This site on a 3-ketoacyl-ACP reductase from Pseudomonadota poses a problem of mixed chemistry. Aromatic rings and methionines lie among aspartates, a glutamate and lysines, spread over helices and loops. A binder has to cover greasy surface while accommodating charged groups that are costly to take out of water.

The target sequence is: MTVIVTGAAGVLGGAVCKHLTTQKQQVIGVDLVAPGNDLKGLKSIIVGVDLTKTEAVEAAIARHISPDEEIDGLVNIAGGFVWIPTRDADTETWAKMHAMNFQTTLNMTRAVLPRLKPGRGSIVNIGAFAALRAGTGMGPYTASKAAVAKLTEALSEELKADRIRVNAILPSIIDTPANRKDMPDADFASWVRPQEIAEAIGFLLSPKASGVTGALLPVVGRV

The starting binder, a nanobody of 119 residues, is: QVQLVESGGGLVQAGGSLRLSCGASGTKSSFFAMGWYRQASGKQRELVASIDNDKFIIYADSVKGRFTISRDNAKNTVYLQMNSLKPEDTAVYYCKAVSMKNGEFDEYWGQGTQVTVSS

Here is the predicted structure of the unmutated complex.
Amino acid sequence: MTVIVTGAAGVLGGAVCKHLTTQKQQVIGVDLVAPGNDLKGLKSIIVGVDLTKTEAVEAAIARHISPDEEIDGLVNIAGGFVWIPTRDADTETWAKMHAMNFQTTLNMTRAVLPRLKPGRGSIVNIGAFAALRAGTGMGPYTASKAAVAKLTEALSEELKADRIRVNAILPSIIDTPANRKDMPDADFASWVRPQEIAEAIGFLLSPKASGVTGALLPVVGRV
Amino acid sequence: QVQLVESGGGLVQAGGSLRLSCGASGTKSSFFAMGWYRQASGKQRELVASIDNDKFIIYADSVKGRFTISRDNAKNTVYLQMNSLKPEDTAVYYCKAVSMKNGEFDEYWGQGTQVTVSS
């Protein structure tokens, strides 16, 4: 299988790429920046792509992926986070979260969808468990992740006749160096590991998940 | 016990500059985000600028292009460089820090420092 993974330079994207490569999948990474030297075995990596820009994404896919190349999966990892109460957030903050989390997913999905073969295609998006019930300061982030969840559901219905599956993972707090720095006194063992999310993504991409579409799957560790 | 202490306020003529500092004591842990709020007499407290650990920065529209927020995580310190000051910037400026623990957010506030901009 050939799978495109966005956010490949990040912790979660890197873990997903490693997992799929270990399972002998061909992985095409996409990110604005180049991944670190610990990420090896990719089929290729496309760098310098601002996924918030529709035309840039379309151009990058056209330039780097042959029209004859069969794509079996798309994993939309790229995203961002902010915590800010609504009265403190300007409209640009809301737009930025929408761009980073939703627009990136939409742009890549639209650009890759013509390359997904009927009967084989699988899309996995990253929502957020917190978007099921937003807390204080979570408005811009969770609104954008809720939009990803609704895109997942809508597109899964639209693509049923094509037998292309569309699902999302809803992580809780992911155990990353950045989150440990932000929350140094937290119980890290309760957090979901990037590898646990990568395993779930691998399942959703695989033929073993052939009956699964439209799912919003919590992968939350012990949080 | 976490304490935030602001410094650098004072009286300045319109068009002048000030640099505010806020240091945290009572913890060695870094904060998820730090920022500056201000409250003019008779008004609600409002955000001026905020910066998180990923250098995501938010400015109030009224200060964009004139104020610059920065932080030194090693010192648990946040700064506000205020240029081209206007009489409308006159307020008590408060430092805020936000900590995060297992998805729960706690806010800490300083006592404030007066900034007065004369016309």

Every structure and binding outcome here comes from a computer prediction, with nothing measured in the lab. Residues are numbered sequentially along each chain, not by an antibody scheme.

In the starting model, the binder's F32, V98, F105 and E107 gather around target W83, while its F56 lies against target V82, T93 and K96. Binder N53 hydrogen bonds to target D182. From the framework, Y37 and L47 meet target D88, and K64 pairs with target D90 and E92. Each mutant is made from, and compared with, the best design so far, called the parent sequence.

## Mutant 1: F56H and I58S

With F56H and I58S in CDR2, computed binding goes down. F56 covered target V82, T93 and K96, and I58 rested on target I84. The mutant cannot be placed reliably, but two more polar side chains plausibly make a poorer cover for this surface.

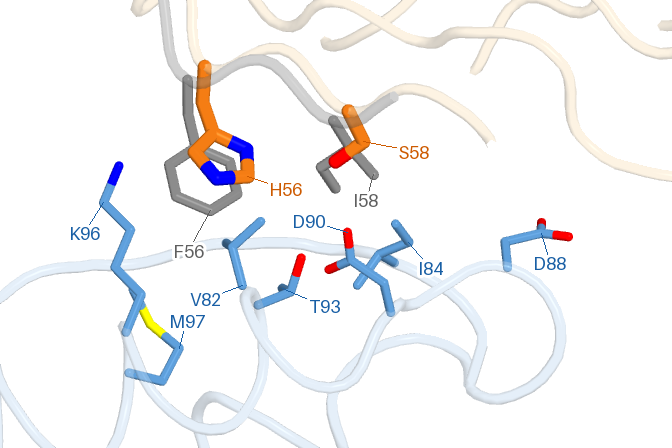
F56H and I58S, with old side chains in gray, new ones in orange, and target residues including V82, I84, T93 and K96 in blue. Dashes in these pictures mark polar contacts in a single prediction; the discussion ignores those that don't recur across predictions.

## Mutant 2: V98E and M100I

The CDR3 pair V98E and M100I is predicted to be strongly deleterious. Binder V98 touched target W83, and binder M100 touched target M183. No dependable binding geometry emerges, though burying a carboxylate against the tryptophan is a likely cost.

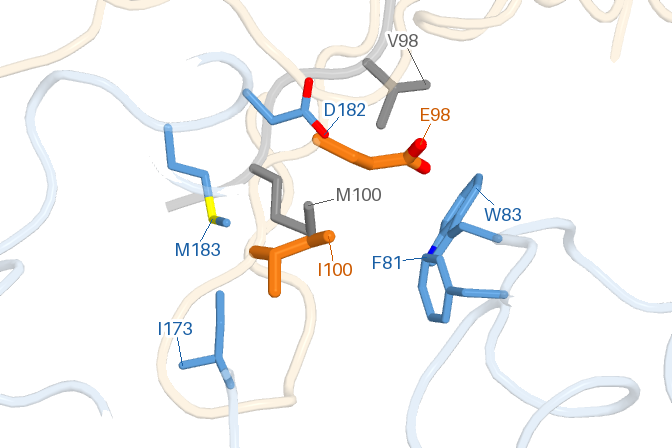
V98E and M100I beside target W83, I173 and M183.

## Mutant 3: N53K and N102R

Combining N53K in CDR2 with N102R in CDR3 is predicted to be neutral. K53 replaces a hydrogen bond to target D182 with a salt bridge, while R102 gives up hydrogen bonds to target W191 and the D187 backbone. Gain and loss may cancel, and the parent sequence stays.

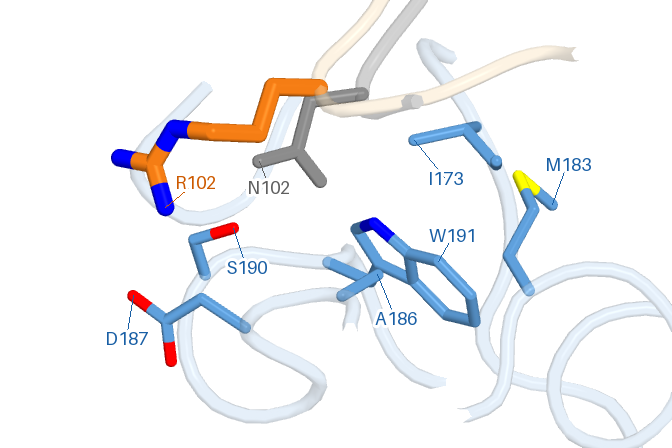
N102R near target D187 and W191.

## Mutant 4: N53D and F56R

N53D with F56R is heavily disfavored by the calculation. There is no trustworthy pose to inspect, but D53 would put a negative charge beside target D182, formerly its hydrogen bond partner. R56 would likewise bring a positive charge to target K96, where a ring used to lie.

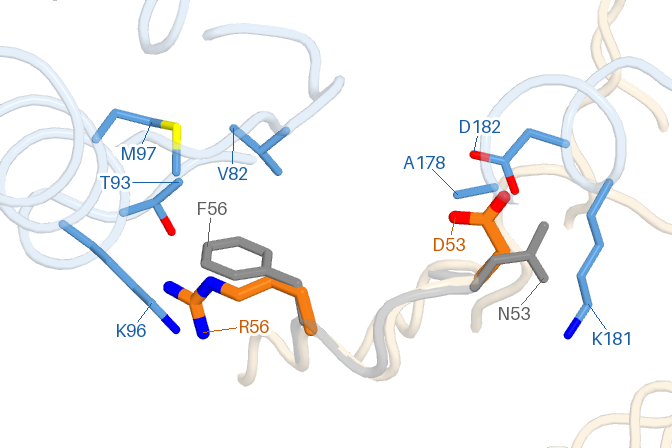
N53D and F56R laid onto the earlier design's pose, with target V82, K96 and D182.

## Mutant 5: N53R and F105W

Computed binding goes up with N53R in CDR2 and F105W in CDR3. Where asparagine reached only target D182, arginine forms a salt bridge to it and hydrogen bonds to target N179 and the A178 backbone. Its long arm and multiple donors seem well matched to this helix. W105 keeps the contacts with target W83 and M138 and extends to F81. Either mutation could be responsible, and both enter the parent sequence.

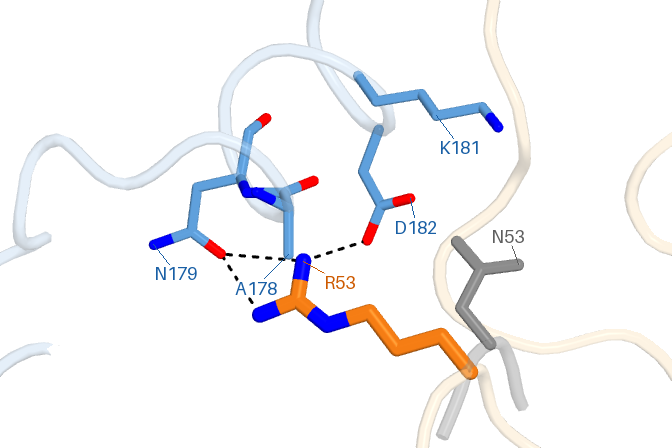
N53R with target A178, N179 and D182.

## Mutant 6: S29P and D52I

The predicted effect of S29P in CDR1 and D52I in CDR2 is negative. I52 finds target V82, but position 29 lets go of target P184. Farther away, binder Y37 and L47 lose target D88, and S30 loses its hydrogen bond to target D182, suggesting a shift that costs more than the new packing returns.

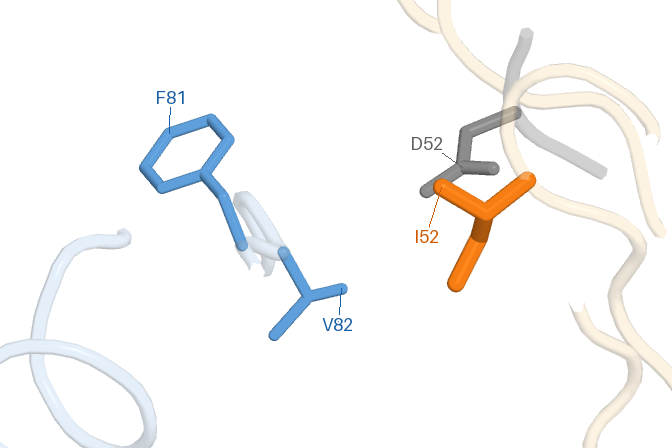
D52I next to target F81 and V82.

## Mutant 7: S30L and W105F

S30L in CDR1, together with the reversion W105F, is expected to hurt. Leucine cannot make serine's hydrogen bond to target D182 and only grazes the helix. F105 holds target F81 and W83 but loses M138, so either change may contribute.

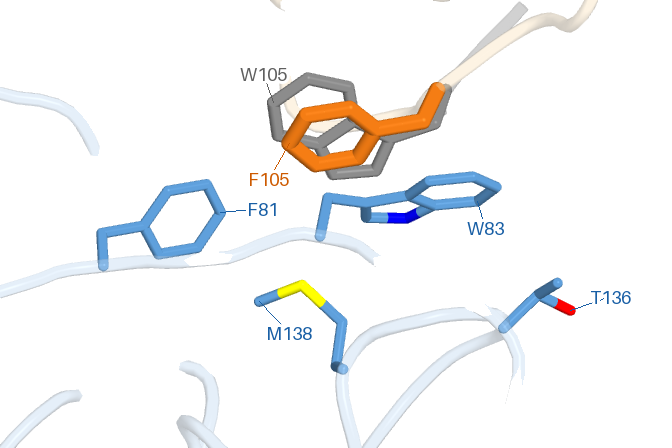
W105F among target F81, W83, T136 and M138.

## Mutant 8: F32L and R53D

Computed binding drops sharply with F32L and R53D. In the parent sequence, F32 of CDR1 sits against target F81 and W83, and R53 pairs with target D182. The mutant's placement is uncertain, but it removes a ring from an aromatic cluster and probably turns a charge attraction into repulsion.

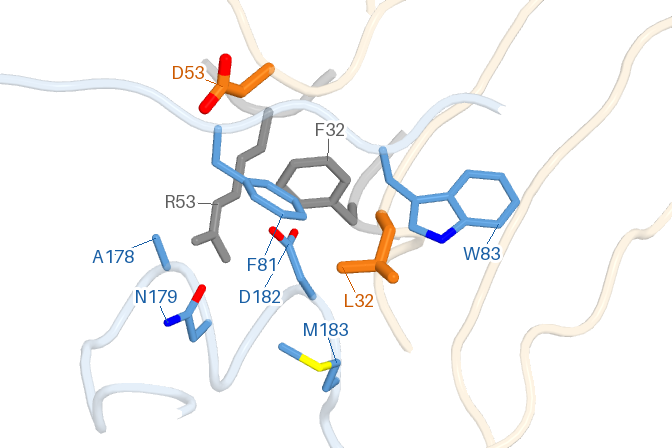
F32L and R53D with target F81, W83, N179 and D182.

## Mutant 9: F32V and W105F

The calculation strongly disfavors F32V with W105F. Both side chains contacted target F81 and W83, and shrinking them together leaves no convincing complex. W105F also appeared in the milder setback of mutant 7, which casts suspicion on F32V without isolating it.

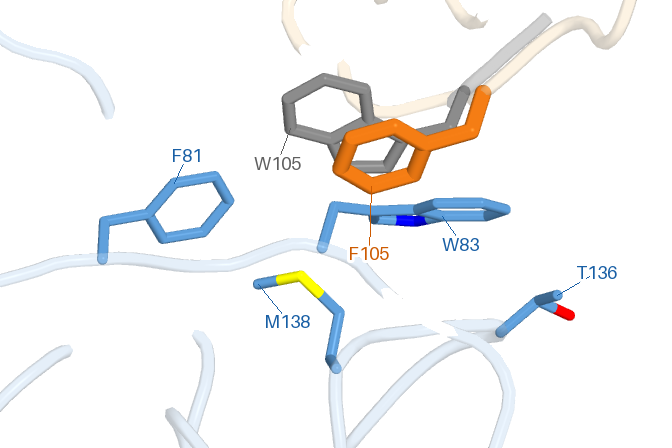
W105F shown against target F81, W83 and M138.

## Mutant 10: S30R and R53S

S30R with R53S is predicted to be deleterious. R30 trades a hydrogen bond to target D182 for a salt bridge and lies along target K181. S53, however, only brushes D182 and loses target A178 and N179. An arginine at 30 apparently cannot stand in for the network made from 53.

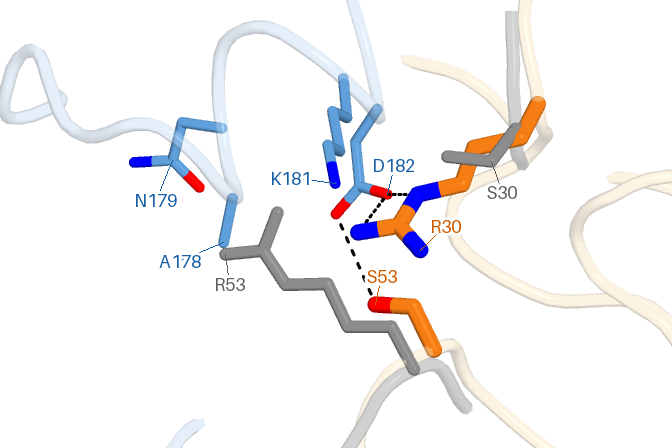
S30R and R53S beside target A178, N179, K181 and D182.

## Mutant 11: Y59F and W105Y

For Y59F in CDR2 plus W105Y, the predicted effect is negative. Position 59 skims target D90 before and after, and Y105 meets target F81, W83 and M138, as tryptophan did. The contacts do not explain this result.

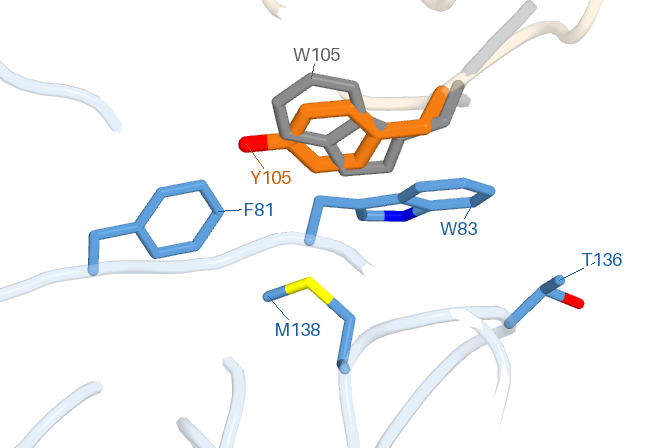
W105Y with target F81, W83 and M138.

## Mutant 12: F56W and I58F

F56W and I58F are expected to hurt badly. W56 keeps target K96 and M97 and reaches the target's M100, but leaves V82 and T93. F58 moves from target I84 to T93. The larger rings thus give up the target's loop for its helix, perhaps because they no longer fit the original space.

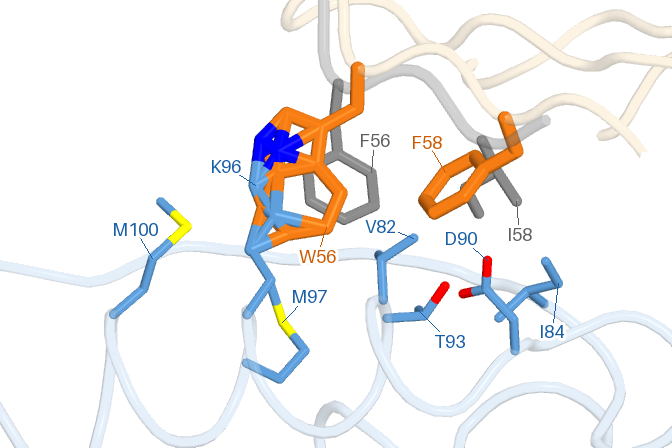
F56W and I58F with target V82, I84, T93, K96 and M100.

## Mutant 13: R53N and W105V

With R53N and W105V, computed binding goes down. N53 hydrogen bonds to target D182 but lacks the salt bridge and the reach to A178 and N179. V105 retains only target W83. Both side chains cover less of the site, and new contacts elsewhere evidently do not compensate.

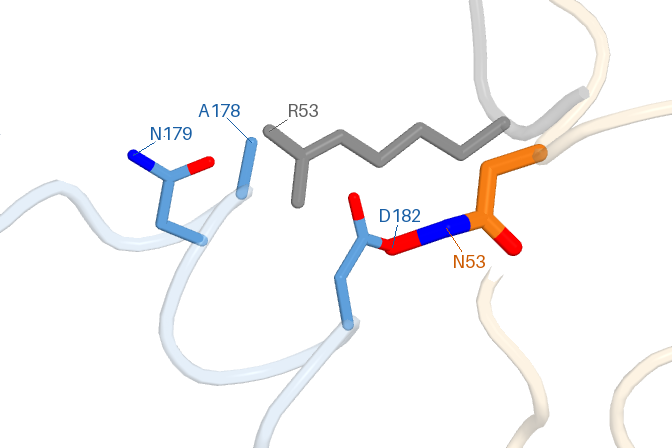
R53N near target A178, N179 and D182.

## Mutant 14: F56L and S99G

F56L with S99G in CDR3 leaves computed binding about the same. Leucine keeps target V82 and K96 while losing T93 and M97, and binder I58 picks up T93. S99 had only a glancing contact with target D182 to lose. A medium-sized hydrophobic residue may suffice at 56, though neither mutation is kept.

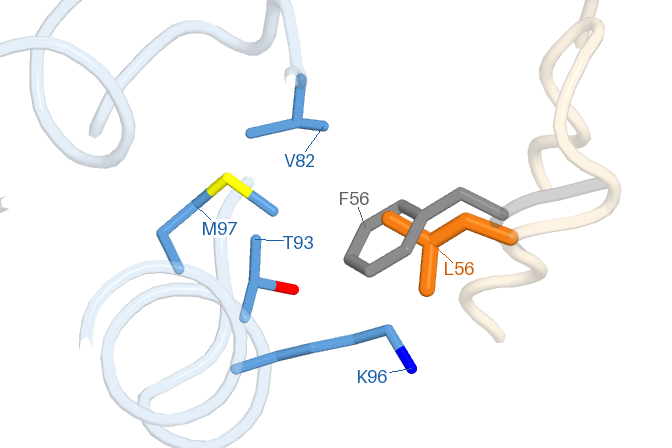
F56L against target V82, T93, K96 and M97.

## Mutant 15: S30R and M100R

S30R and M100R on the binder are predicted to be beneficial. R30 replaces serine's hydrogen bond with a salt bridge to target D182, bonds to the A178 backbone and lies against K181 despite their like charges. R100 keeps target M183 but loses I173. Unlike mutant 10, this one retains R53, suggesting that R30 is useful alongside it. Both mutations join the parent sequence.

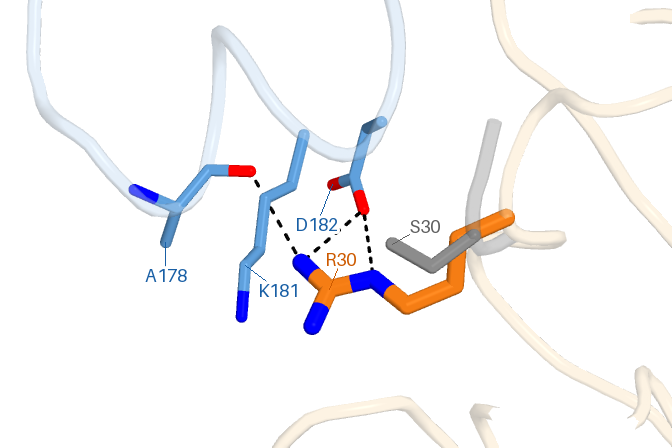
S30R with target A178, K181 and D182.

## Mutant 16: A33Q and R100N

A33Q in CDR1 with R100N in CDR3 is favored by the calculation. Alanine made no consistent contact, whereas glutamine is long enough to hydrogen bond to the backbone of target W83. N100 touches target M183, as arginine did. The new bond is an appealing explanation, but the change in size and charge at 100 could also matter. Both are carried forward.

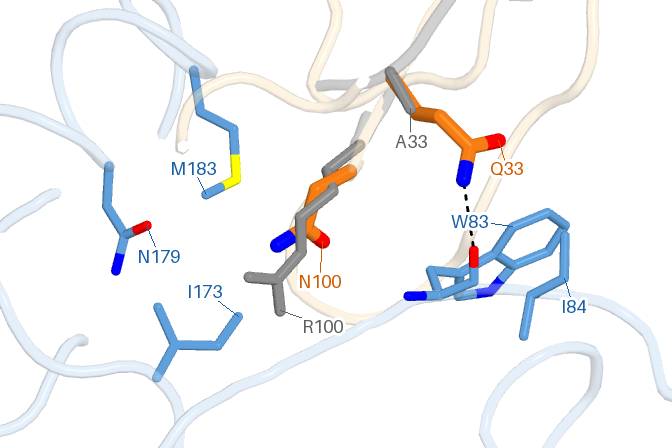
A33Q and R100N near target W83, I84 and M183.

## Mutant 17: D52S and W105F

The predicted effect of D52S with W105F is neutral. Position 52 loses a marginal contact with target F81. F105 keeps target F81 and W83 and adds M138, while binder Q33 loses its backbone hydrogen bond amid other shifts. Phenylalanine seems adequate in this setting, and the parent sequence is retained.

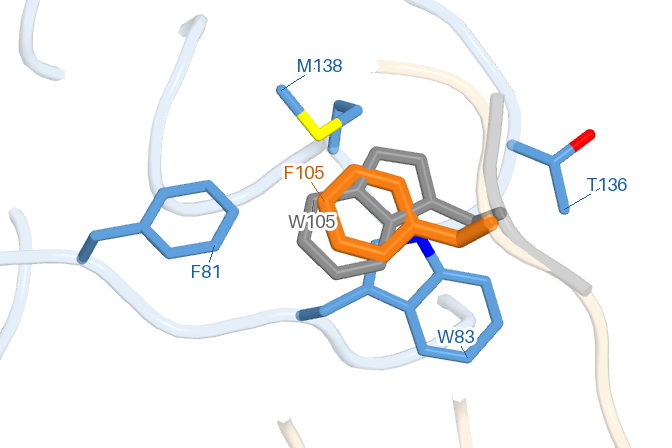
W105F alongside target F81, W83, T136 and M138.

## What this target wants

The best design is mutant 16, with computed binding far above that of the start. It carries S30R, A33Q, N53R, M100N and F105W.

Its sequence is: QVQLVESGGGLVQAGGSLRLSCGASGTKSRFFQMGWYRQASGKQRELVASIDRDKFIIYADSVKGRFTISRDNAKNTVYLQMNSLKPEDTAVYYCKAVSNKNGEWDEYWGQGTQVTVSS

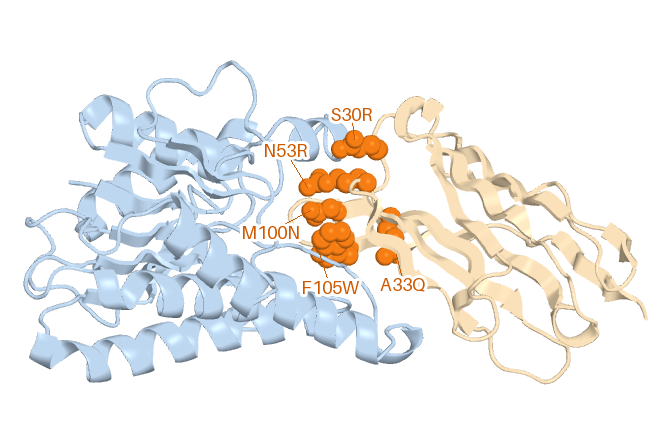
The final complex, with the target in pale blue, the binder in pale orange, and side chains that differ from the start as orange spheres.

Because the mutations came in pairs, preferences at single positions are inferences. At the target helix bearing A178, N179 and D182, the predictions favor long, positively charged hydrogen bond donors: arginine at binder position 53, joined by another at 30.

Around target F81 and W83, they favor phenylalanine at binder position 32, a nonpolar valine at 98 and tryptophan at 105, where phenylalanine can sometimes serve. Glutamine at 33 can reach the backbone there. Binder positions 56 and 58 suit moderately sized hydrophobic residues that stay on target V82 and I84, while position 100 accepts polar side chains. The best model also keeps binder N102 on target W191, and the framework's Y37, L47 and K64 on the target's acidic D88, D90 and E92.

The predictions argue against acidic residues at binder positions 53 and 98, smaller aliphatic residues at 32 or 105, and making 56 and 58 either polar or bulkier together.